# Reading a nanobody interface with a MoaD/ThiS family protein

The starting design is a nanobody that rests all three of its CDR loops against a MoaD/ThiS family protein from a Deltaproteobacteria bacterium. Every structure and every effect on binding described here is computed, not measured.

Target sequence: MAIKIKALQPLSEKIGGNKLEMDWSGGTLGDLLSSLIKKNGPELEKELTGEDGSFAYLVSINGKVKRDISAPIQDGDEIFFFTPLGGG

Starting nanobody: QVQLQESGGGLVQSGGSLRLSCAASRNTSSINNVGWYRQAPGNQRELVASIIMGIITRYVDSVKGRFTISRDIAENTVYLQMNSLNPEDTAVYYCKGIDQGIYPNIHYWGKGTQVTVSS

The two are predicted to dock like this:
Amino acid sequence: MAIKIKALQPLSEKIGGNKLEMDWSGGTLGDLLSSLIKKNGPELEKELTGEDGSFAYLVSINGKVKRDISAPIQDGDEIFFFTPLGGG
Amino acid sequence: QVQLQESGGGLVQSGGSLRLSCAASRNTSSINNVGWYRQAPGNQRELVASIIMGIITRYVDSVKGRFTISRDIAENTVYLQMNSLNPEDTAVYYCKGIDQGIYPNIHYWGKGTQVTVSS
Repeated sequence: MAIKIKALQPLSEKIGGNKLEMDWSGGTLGDLLSSLIKKNGPELEKELTGEDGSFAYLVSINGKVKRDISAPIQDGDEIFFFTPLGGG
Repeated sequence: QVQLQESGGGLVQSGGSLRLSCAASRNTSSINNVGWYRQAPGNQRELVASIIMGIITRYVDSVKGRFTISRDIAENTVYLQMNSLNPEDTAVYYCKGIDQGIYPNIHYWGKGTQVTVSS
């Protein structure tokens, strides 16, 4: 199973590219975030968090914004991390 | 409409423990960023601990190793377990939730719960 991850700068620099393909053994959006943080370390964790304690990004799965960390991620899904200020 | 409700505060002796709870009035998946703040008399409100997207935890240095933030997704409740309390932890503790559903983010504050630690 595999998924595609898209991001823009500066996040793309922290995860290793603006378009990634990642092996996926099943799980939720929360599991994906945990895996990315584990793989990329504390600089990614810092990038994902705002100064006010917010999550710095919005996340879409196949073009639909998901806010629930229990949202399932399935084989072939496209995950896009973006900011609301970017005209989203 | 979302309202945040803190509970679990009270009076405790130094060295004791309390567990604070923060519950949302409605089950909403978009409030995944929850923090605990505290304000002692004469001080500014300060961050104590936060849980971001249910997985990233942060703590101010003075509480590391003593406090643990966690989330119960089924109950839609965030907890702050406070161990080894000392009088300097005395404050009103506030829960803050951030709804990141659309721009701009919506911030919700609870009304606060008093924690008093006696020597």

Numbering runs sequentially along each chain and follows no antibody scheme. In CDR2, the binder's Ile52, Met53, Ile55 and Ile56 cover a largely hydrophobic target surface that includes Leu33, Ile37, Leu48, Phe55 and Ile69, while binder Arg58 hydrogen-bonds to target Thr49. CDR1 meets the target's Ser54, Arg67 and Asp68. CDR3 lies along the target loop from Asp52 to Phe55 and reaches Pro84 and Leu85.

All mutations are in the binder. Each mutant is made from and compared with the current lead, initially this starting design.

## 1. Positions 29–33 and CDR3: Ser30 and Ile102

What follows from changing serine 30 to aspartate in CDR1 and isoleucine 102 to tyrosine in CDR3?

Predicted binding is about the same, and the current lead stays. Ser30 rests against target Arg67 and Ile102 grazes it, whereas neither replacement keeps a steady contact. Elsewhere, binder Gln100 gains a hydrogen bond to the backbone of target Tyr57 and binder Ile56 loses touch with target Thr49, so gains and losses may cancel.

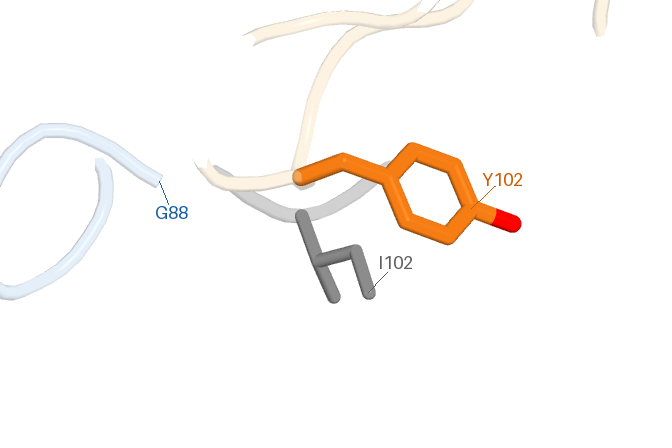
Isoleucine 102 to tyrosine near target Gly88, with the old binder laid onto the new pose, the old side chain in gray, the new in orange and the target in blue. The close-ups each come from a single predicted structure, whose polar contacts are dashed; a bond that most other predictions lack is treated as absent in the text.

## 2. Ile98 and Ile102

How does CDR3 respond to isoleucine 98 to tyrosine together with isoleucine 102 to glutamate?

The pair is predicted to impair binding and is dropped. Ile98 lies against the target's Asp52, Gly53 and Ser54, while Ile102 only brushes target Arg67. The mutant cannot be placed reliably, so its contacts are unknown. An aromatic ring may crowd that target loop, but the glutamate could also contribute.

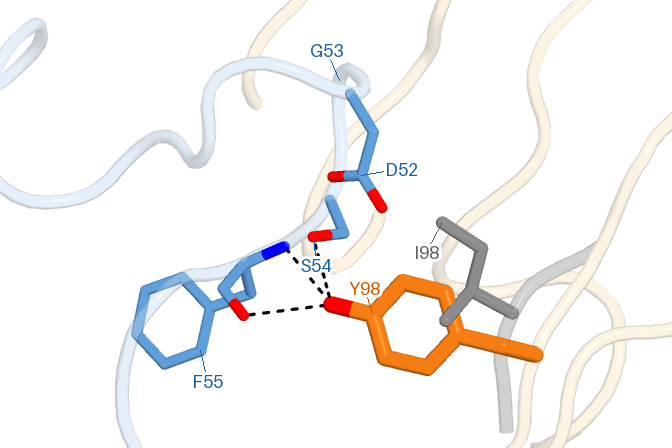
Isoleucine 98 to tyrosine, with target Asp52, Gly53, Ser54 and Phe55.

## 3. Tyr103 and Asn105

What is the effect of tyrosine 103 to threonine plus asparagine 105 to leucine, both in CDR3?

The predicted effect is negative, and neither is kept. Tyr103 leans on the target's Pro84 and Leu85, and Asn105 makes glancing contact with target Ser54. No dependable pose emerges for the mutant. Threonine may be too short to replace the ring against those nonpolar residues, though the two mutations are not separated.

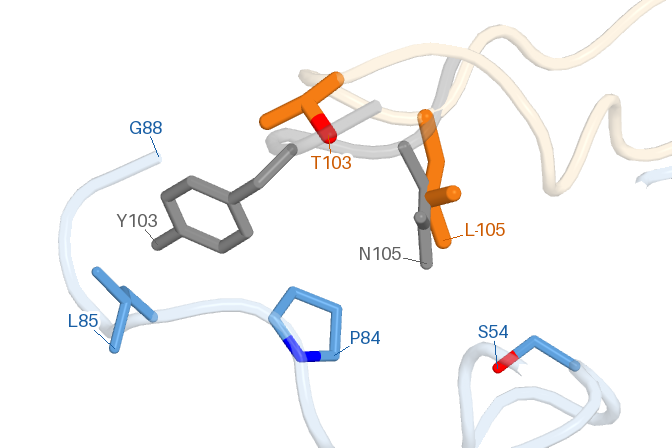
Tyrosine 103 to threonine and asparagine 105 to leucine, with target Ser54, Pro84, Leu85 and Gly88.

## 4. Ile98

What does isoleucine 98 to valine do on its own?

The predicted effect is neutral, so isoleucine stays. The shorter valine keeps target Ser54 but lets go of Asp52 and Gly53. Among other shifts, binder Lys96 gains a hydrogen bond to the backbone of target Asp52, and binder Asn105 gains one to target Ser54. These may make up for the lost packing.

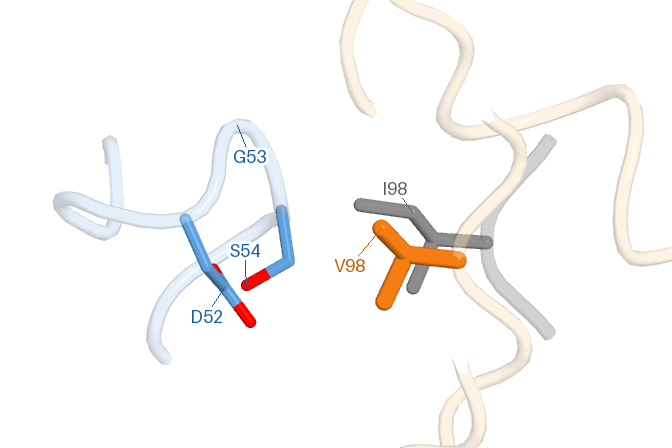
Isoleucine 98 to valine, with target Asp52, Gly53 and Ser54.

## 5. Met53

In CDR2, what comes of methionine 53 to leucine?

This mutation is predicted to destabilize the complex and is set aside. Met53 nestles among the target's Leu33, Phe55 and Ile69, whereas the mutant's placement is uncertain. Since both side chains are hydrophobic, shape is the likely issue: flexible, unbranched methionine may reach where the shorter, forked leucine cannot.

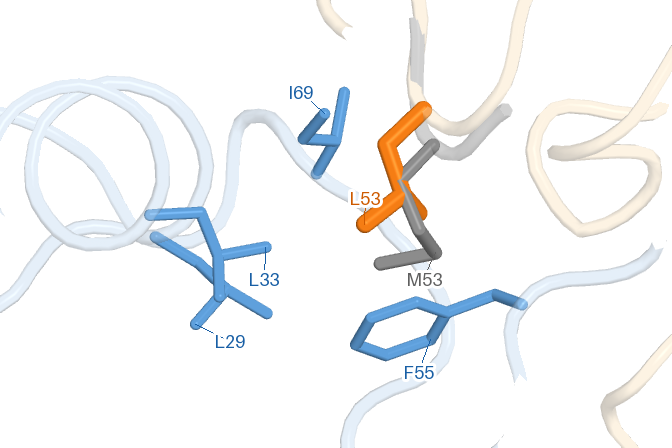
Methionine 53 to leucine, with target Leu29, Leu33, Phe55 and Ile69.

## 6. Asn32

How does asparagine 32 to arginine in CDR1 fare?

It is predicted to impair binding, so asparagine remains. Asn32 hydrogen-bonds to the backbone of target Arg67, and the mutant yields no trustworthy arrangement. Arginine is probably too long to reproduce that bond, and it would bring a positive charge toward the target's own arginine.

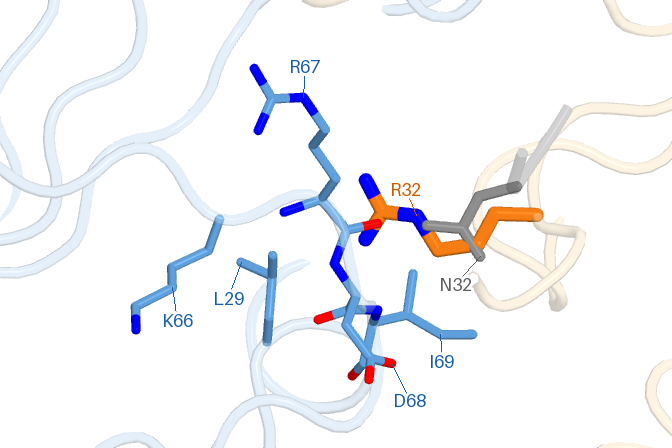
Asparagine 32 to arginine, with the mutant laid onto the earlier design's pose beside target Lys66, Arg67, Asp68 and Ile69.

## 7. Arg58 and Lys96

What happens with arginine 58 to leucine in CDR2 and lysine 96 to asparagine in CDR3?

Together their predicted effect is negative, and the current lead is unchanged. Arg58 lies against target Thr49 and hydrogen-bonds to it, while Lys96 just reaches target Asp52. The new contacts are unresolved. Both mutations remove positive charge beside an acidic stretch of the target, so either could be costly.

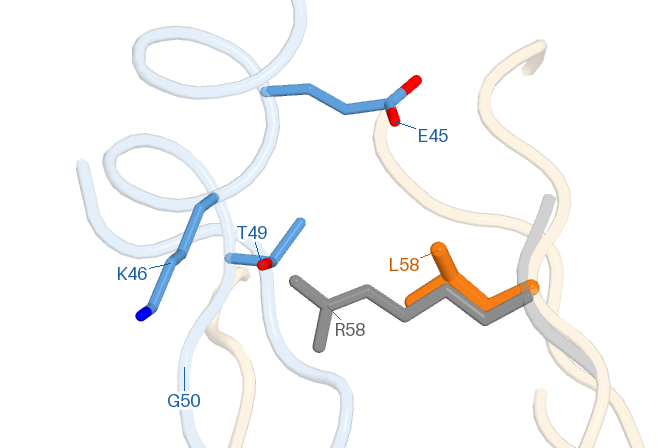
Arginine 58 to leucine, with the mutant laid onto the earlier design's pose beside target Glu45, Lys46, Thr49 and Gly50.

## 8. Ser29 and Ile52

What results from serine 29 to aspartate in CDR1 with isoleucine 52 to threonine in CDR2?

The pair is predicted to improve binding, and this mutant becomes the current lead. Thr52 keeps isoleucine's contacts with the target's Thr49, Gly53 and Phe55 and adds a hydrogen bond to the Gly53 backbone. Ser29 rests on target Asp68, whereas Asp29 only skims target Arg67.

Binder Arg58 also trades its packing against target Thr49 for a hydrogen bond to the backbone of target Gly50, and binder Tyr103 leaves target Pro84. Threonine's hydroxyl, offered to the loop backbone from a similarly branched side chain, is a plausible source of the gain, but neither mutation is tested alone.

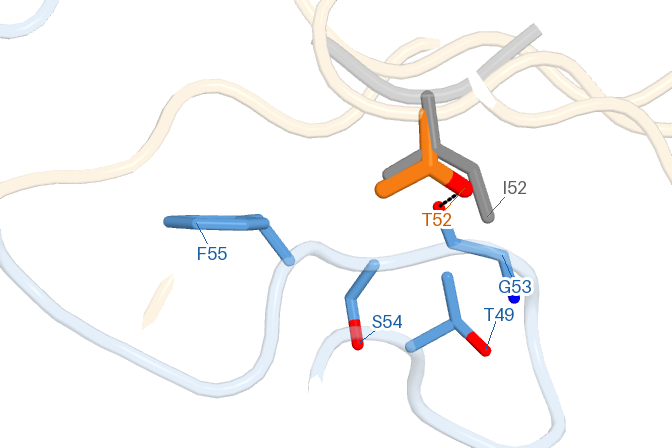
Isoleucine 52 to threonine, with target Thr49, Gly53, Ser54 and Phe55.

## 9. Thr52 and Ile56

How does CDR2 take threonine 52 to asparagine combined with isoleucine 56 to leucine?

The combination is predicted to destabilize the complex greatly and is discarded. In the current lead, Thr52 bonds to the backbone of target Gly53, and Ile56 fits against the target's Ile37, Glu45, Leu48 and Thr49. The mutant has no reliable pose. Both replacements move the side-chain branch farther from the backbone, which may spoil the fit at either site.

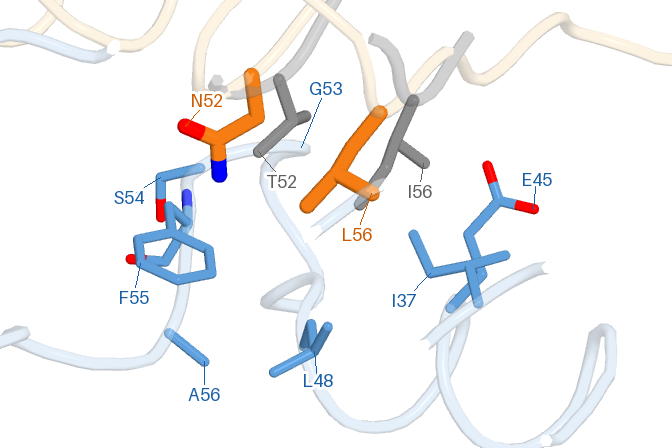
Threonine 52 to asparagine and isoleucine 56 to leucine, with target residues including Ile37, Glu45, Leu48, Gly53 and Phe55.

## 10. Ile56

What about isoleucine 56 to glutamine alone?

The predicted effect is strongly negative, and isoleucine is retained. Ile56 contacts the target's helical residues Ile37, Glu45 and Leu48, as well as Thr49; where glutamine would sit is unclear. A polar amide is probably a poor partner for this mostly nonpolar surface.

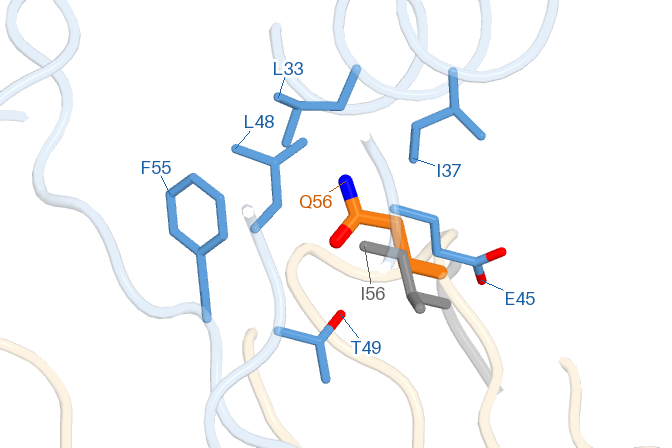
Isoleucine 56 to glutamine, with target Leu33, Ile37, Glu45, Leu48, Thr49 and Phe55.

## 11. Ile102

Back in CDR3, what does isoleucine 102 to threonine bring?

Predicted binding is essentially unchanged, and the mutation is not adopted. In the current lead Ile102 touches target Val65, while threonine only grazes target Arg67. The hydrophobic contact therefore seems to contribute little.

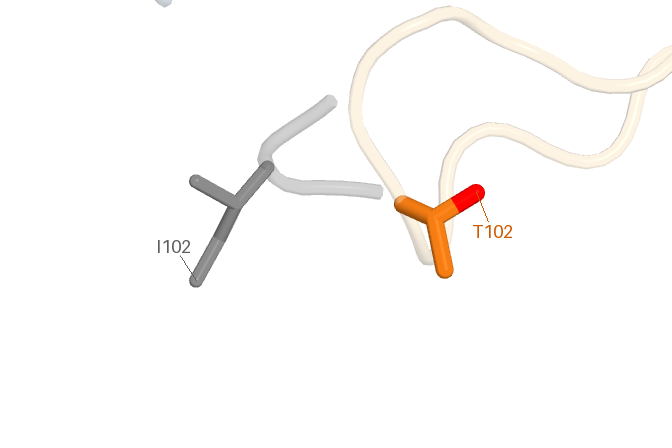
Isoleucine 102 to threonine, with the old binder laid onto the new pose and no target residue close enough to be drawn.

## 12. Ile56 and Gly101

What is the outcome of isoleucine 56 to threonine in CDR2 with glycine 101 to phenylalanine in CDR3?

This mutant is predicted to impair binding and goes no further. Ile56 covers the target patch around Ile37 and Leu48, and Gly101 lightly meets the target's Leu58 and Arg67. The mutant's pose is too uncertain to read. Threonine offers less nonpolar surface and phenylalanine adds bulk where there was no side chain, so either may be responsible.

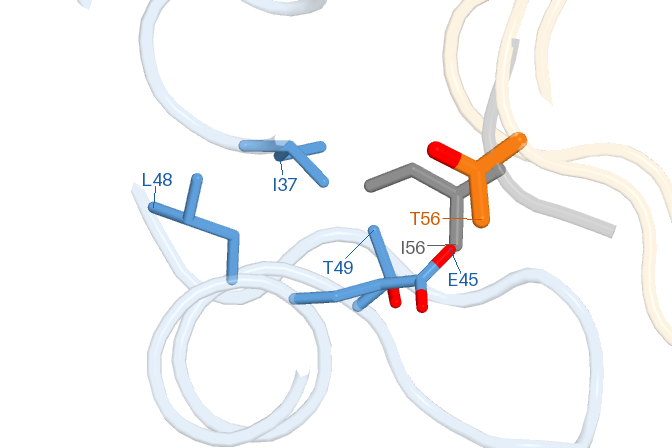
Isoleucine 56 to threonine, with target Ile37, Glu45, Leu48 and Thr49.

## 13. Asn33

In CDR1, how does asparagine 33 to serine turn out?

It is predicted to stabilize the complex and joins Asp29 and Thr52 in the current lead. Asn33 rests against target Ser54, whereas Ser33 hydrogen-bonds to the backbone of target Gly53. Binder Tyr103 also regains target Pro84. The shorter side chain appears to put its hydroxyl at a suitable distance from a glycine, whose backbone has no side chain to shield it.

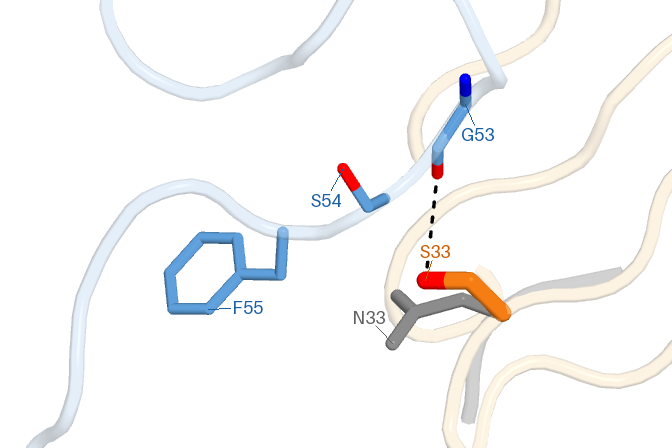
Asparagine 33 to serine, with target Gly53, Ser54 and Phe55.

## 14. Ile102

What does isoleucine 102 to tyrosine do as a single mutation?

The predicted effect is negligible, so the current lead stands. In this background, neither side chain holds a lasting contact with the target. Together with the threonine result, this suggests that position 102 sits at the rim of the interface, where size matters little.

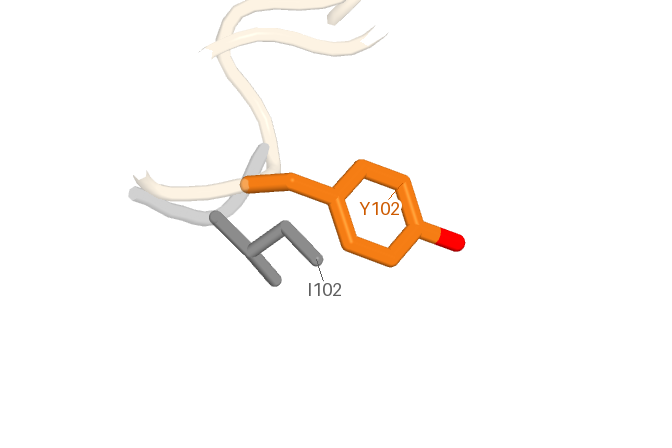
Isoleucine 102 to tyrosine, with no target residue near enough to be drawn.

## 15. Gln100

What follows from glutamine 100 to threonine in CDR3?

The mutation is predicted to impair binding, and glutamine stays. Gln100 hydrogen-bonds to the target backbone at Phe55 and Tyr57, lies against target Leu58 and uses its own backbone to bond to target Arg67. Threonine makes only faint contact with the target's Ser54, Phe55 and Leu58. Although polar, it apparently lacks the reach and the amide group that this network needs.

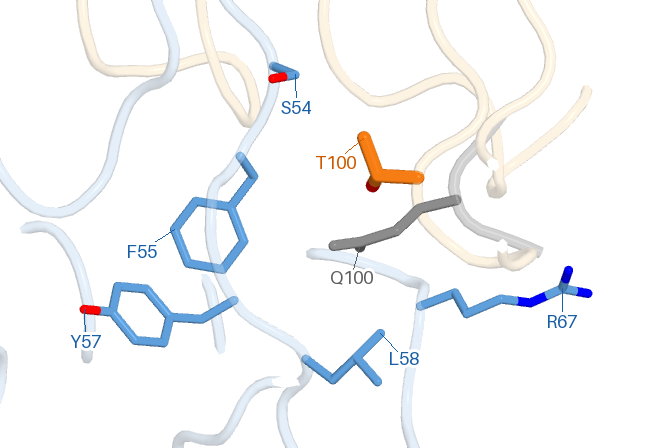
Glutamine 100 to threonine, with target Ser54, Phe55, Tyr57, Leu58 and Arg67.

## 16. Arg58

How does arginine 58 to leucine fare without an accompanying mutation?

It is predicted to destabilize the complex severely and is rejected. Arg58 hydrogen-bonds to target Thr49 and to the backbone of target Gly50. The mutant cannot be positioned with confidence, but a leucine side chain can make neither bond. In the current lead, replacing the arginine is thus enough for a large predicted loss, even with binder Lys96 intact.

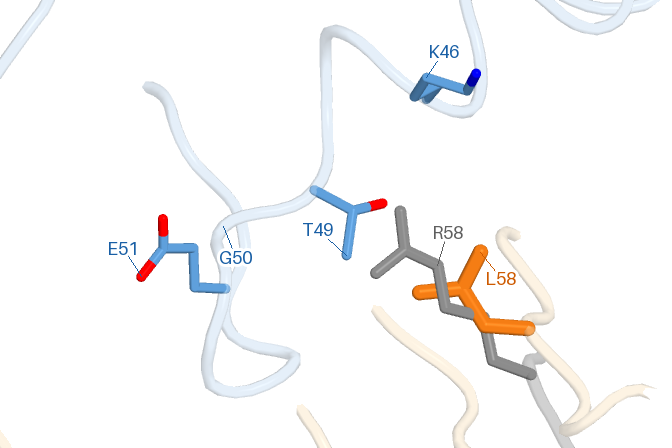
Arginine 58 to leucine, with target Lys46, Thr49, Gly50 and Glu51.

## 17. Arg58

What is the effect of arginine 58 to tryptophan?

The predicted effect is strongly negative, so arginine is kept. No credible pose shows what replaces its bonds to the target's Thr49 and Gly50. Tryptophan is large and can donate a hydrogen bond, but it is rigid and uncharged. Both replacements suggest that this site depends on arginine's flexible reach, its donor groups or its charge.

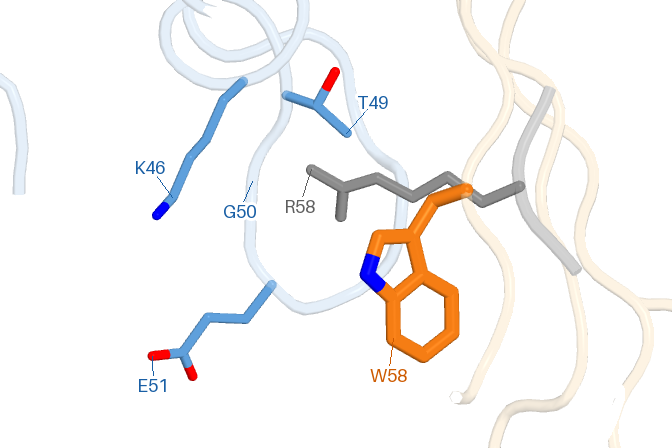
Arginine 58 to tryptophan, with target Lys46, Thr49, Gly50 and Glu51.

## 18. Ile55

What comes of isoleucine 55 to valine in CDR2?

The predicted effect is positive, and the mutant becomes the current lead. Ile55 touches target Leu33, while valine meets both Leu33 and Gly30 on the same target helix. Binder Ser30 also settles against target Arg67, and binder Asn32 and Arg71 against target Ile69. Trimming the side chain may let the neighboring binder surface sit closer.

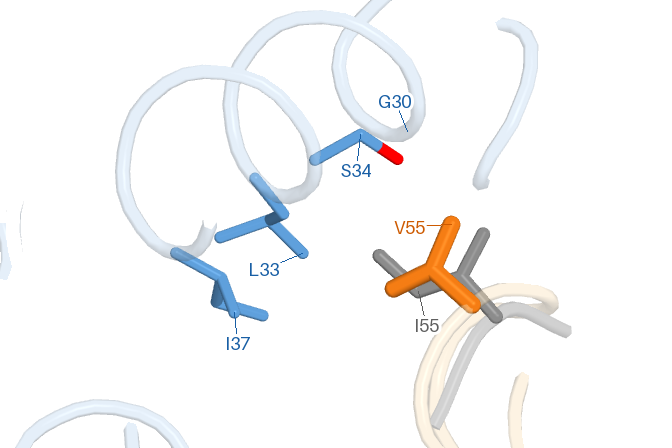
Isoleucine 55 to valine, with target Gly30, Leu33, Ser34 and Ile37.

## The resulting design

The best design overall carries serine 29 to aspartate, asparagine 33 to serine, isoleucine 52 to threonine and isoleucine 55 to valine. Together they are predicted to improve binding greatly over the start, and the modelled interface is a confident one.

Final nanobody: QVQLQESGGGLVQSGGSLRLSCAASRNTDSINSVGWYRQAPGNQRELVASITMGVITRYVDSVKGRFTISRDIAENTVYLQMNSLNPEDTAVYYCKGIDQGIYPNIHYWGKGTQVTVSS

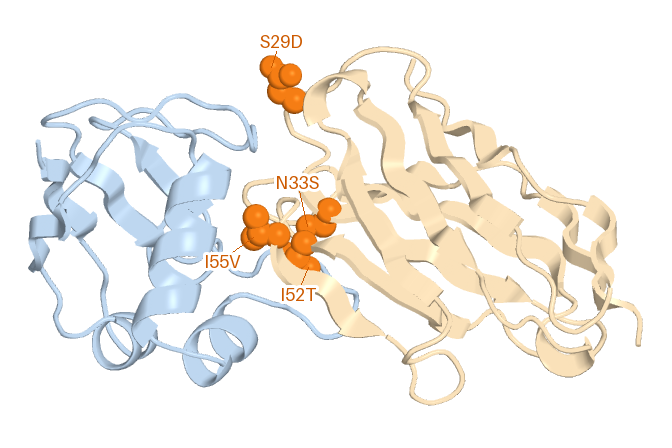
The whole final complex, with the target in pale blue, the binder in pale orange and the side chains that differ from the start as orange spheres.

## What this target wants from a binder

The predictions favor closely fitted hydrophobic side chains in CDR2: methionine at 53 against the target's Leu33, Phe55 and Ile69, compact valine at 55 against its Gly30 and Leu33, and isoleucine at 56 against its Ile37 and Leu48.

Around that core, they favor hydrogen bonds to the target's backbone. The binder's small hydroxyl residues Ser33 and Thr52 engage target Gly53, although Thr52 arrives only alongside Asp29, which ends up near the like charge of target Asp68. Binder Arg58 reaches target Gly50, binder Gln100 reaches target Phe55 and Tyr57, and binder Asn32 reaches target Arg67. Binder position 98 accepts isoleucine or valine, and 102 tolerates threonine or tyrosine without gain.

The predictions argue most strongly against glutamine at 56 and leucine or tryptophan at 58, as well as asparagine at 52 paired with leucine at 56. They also disfavor leucine at 53, arginine at 32 and threonine at 100. Tyrosine at 98, phenylalanine at 101 and loss of the ring at 103 call for caution, though each appears only in a double mutant.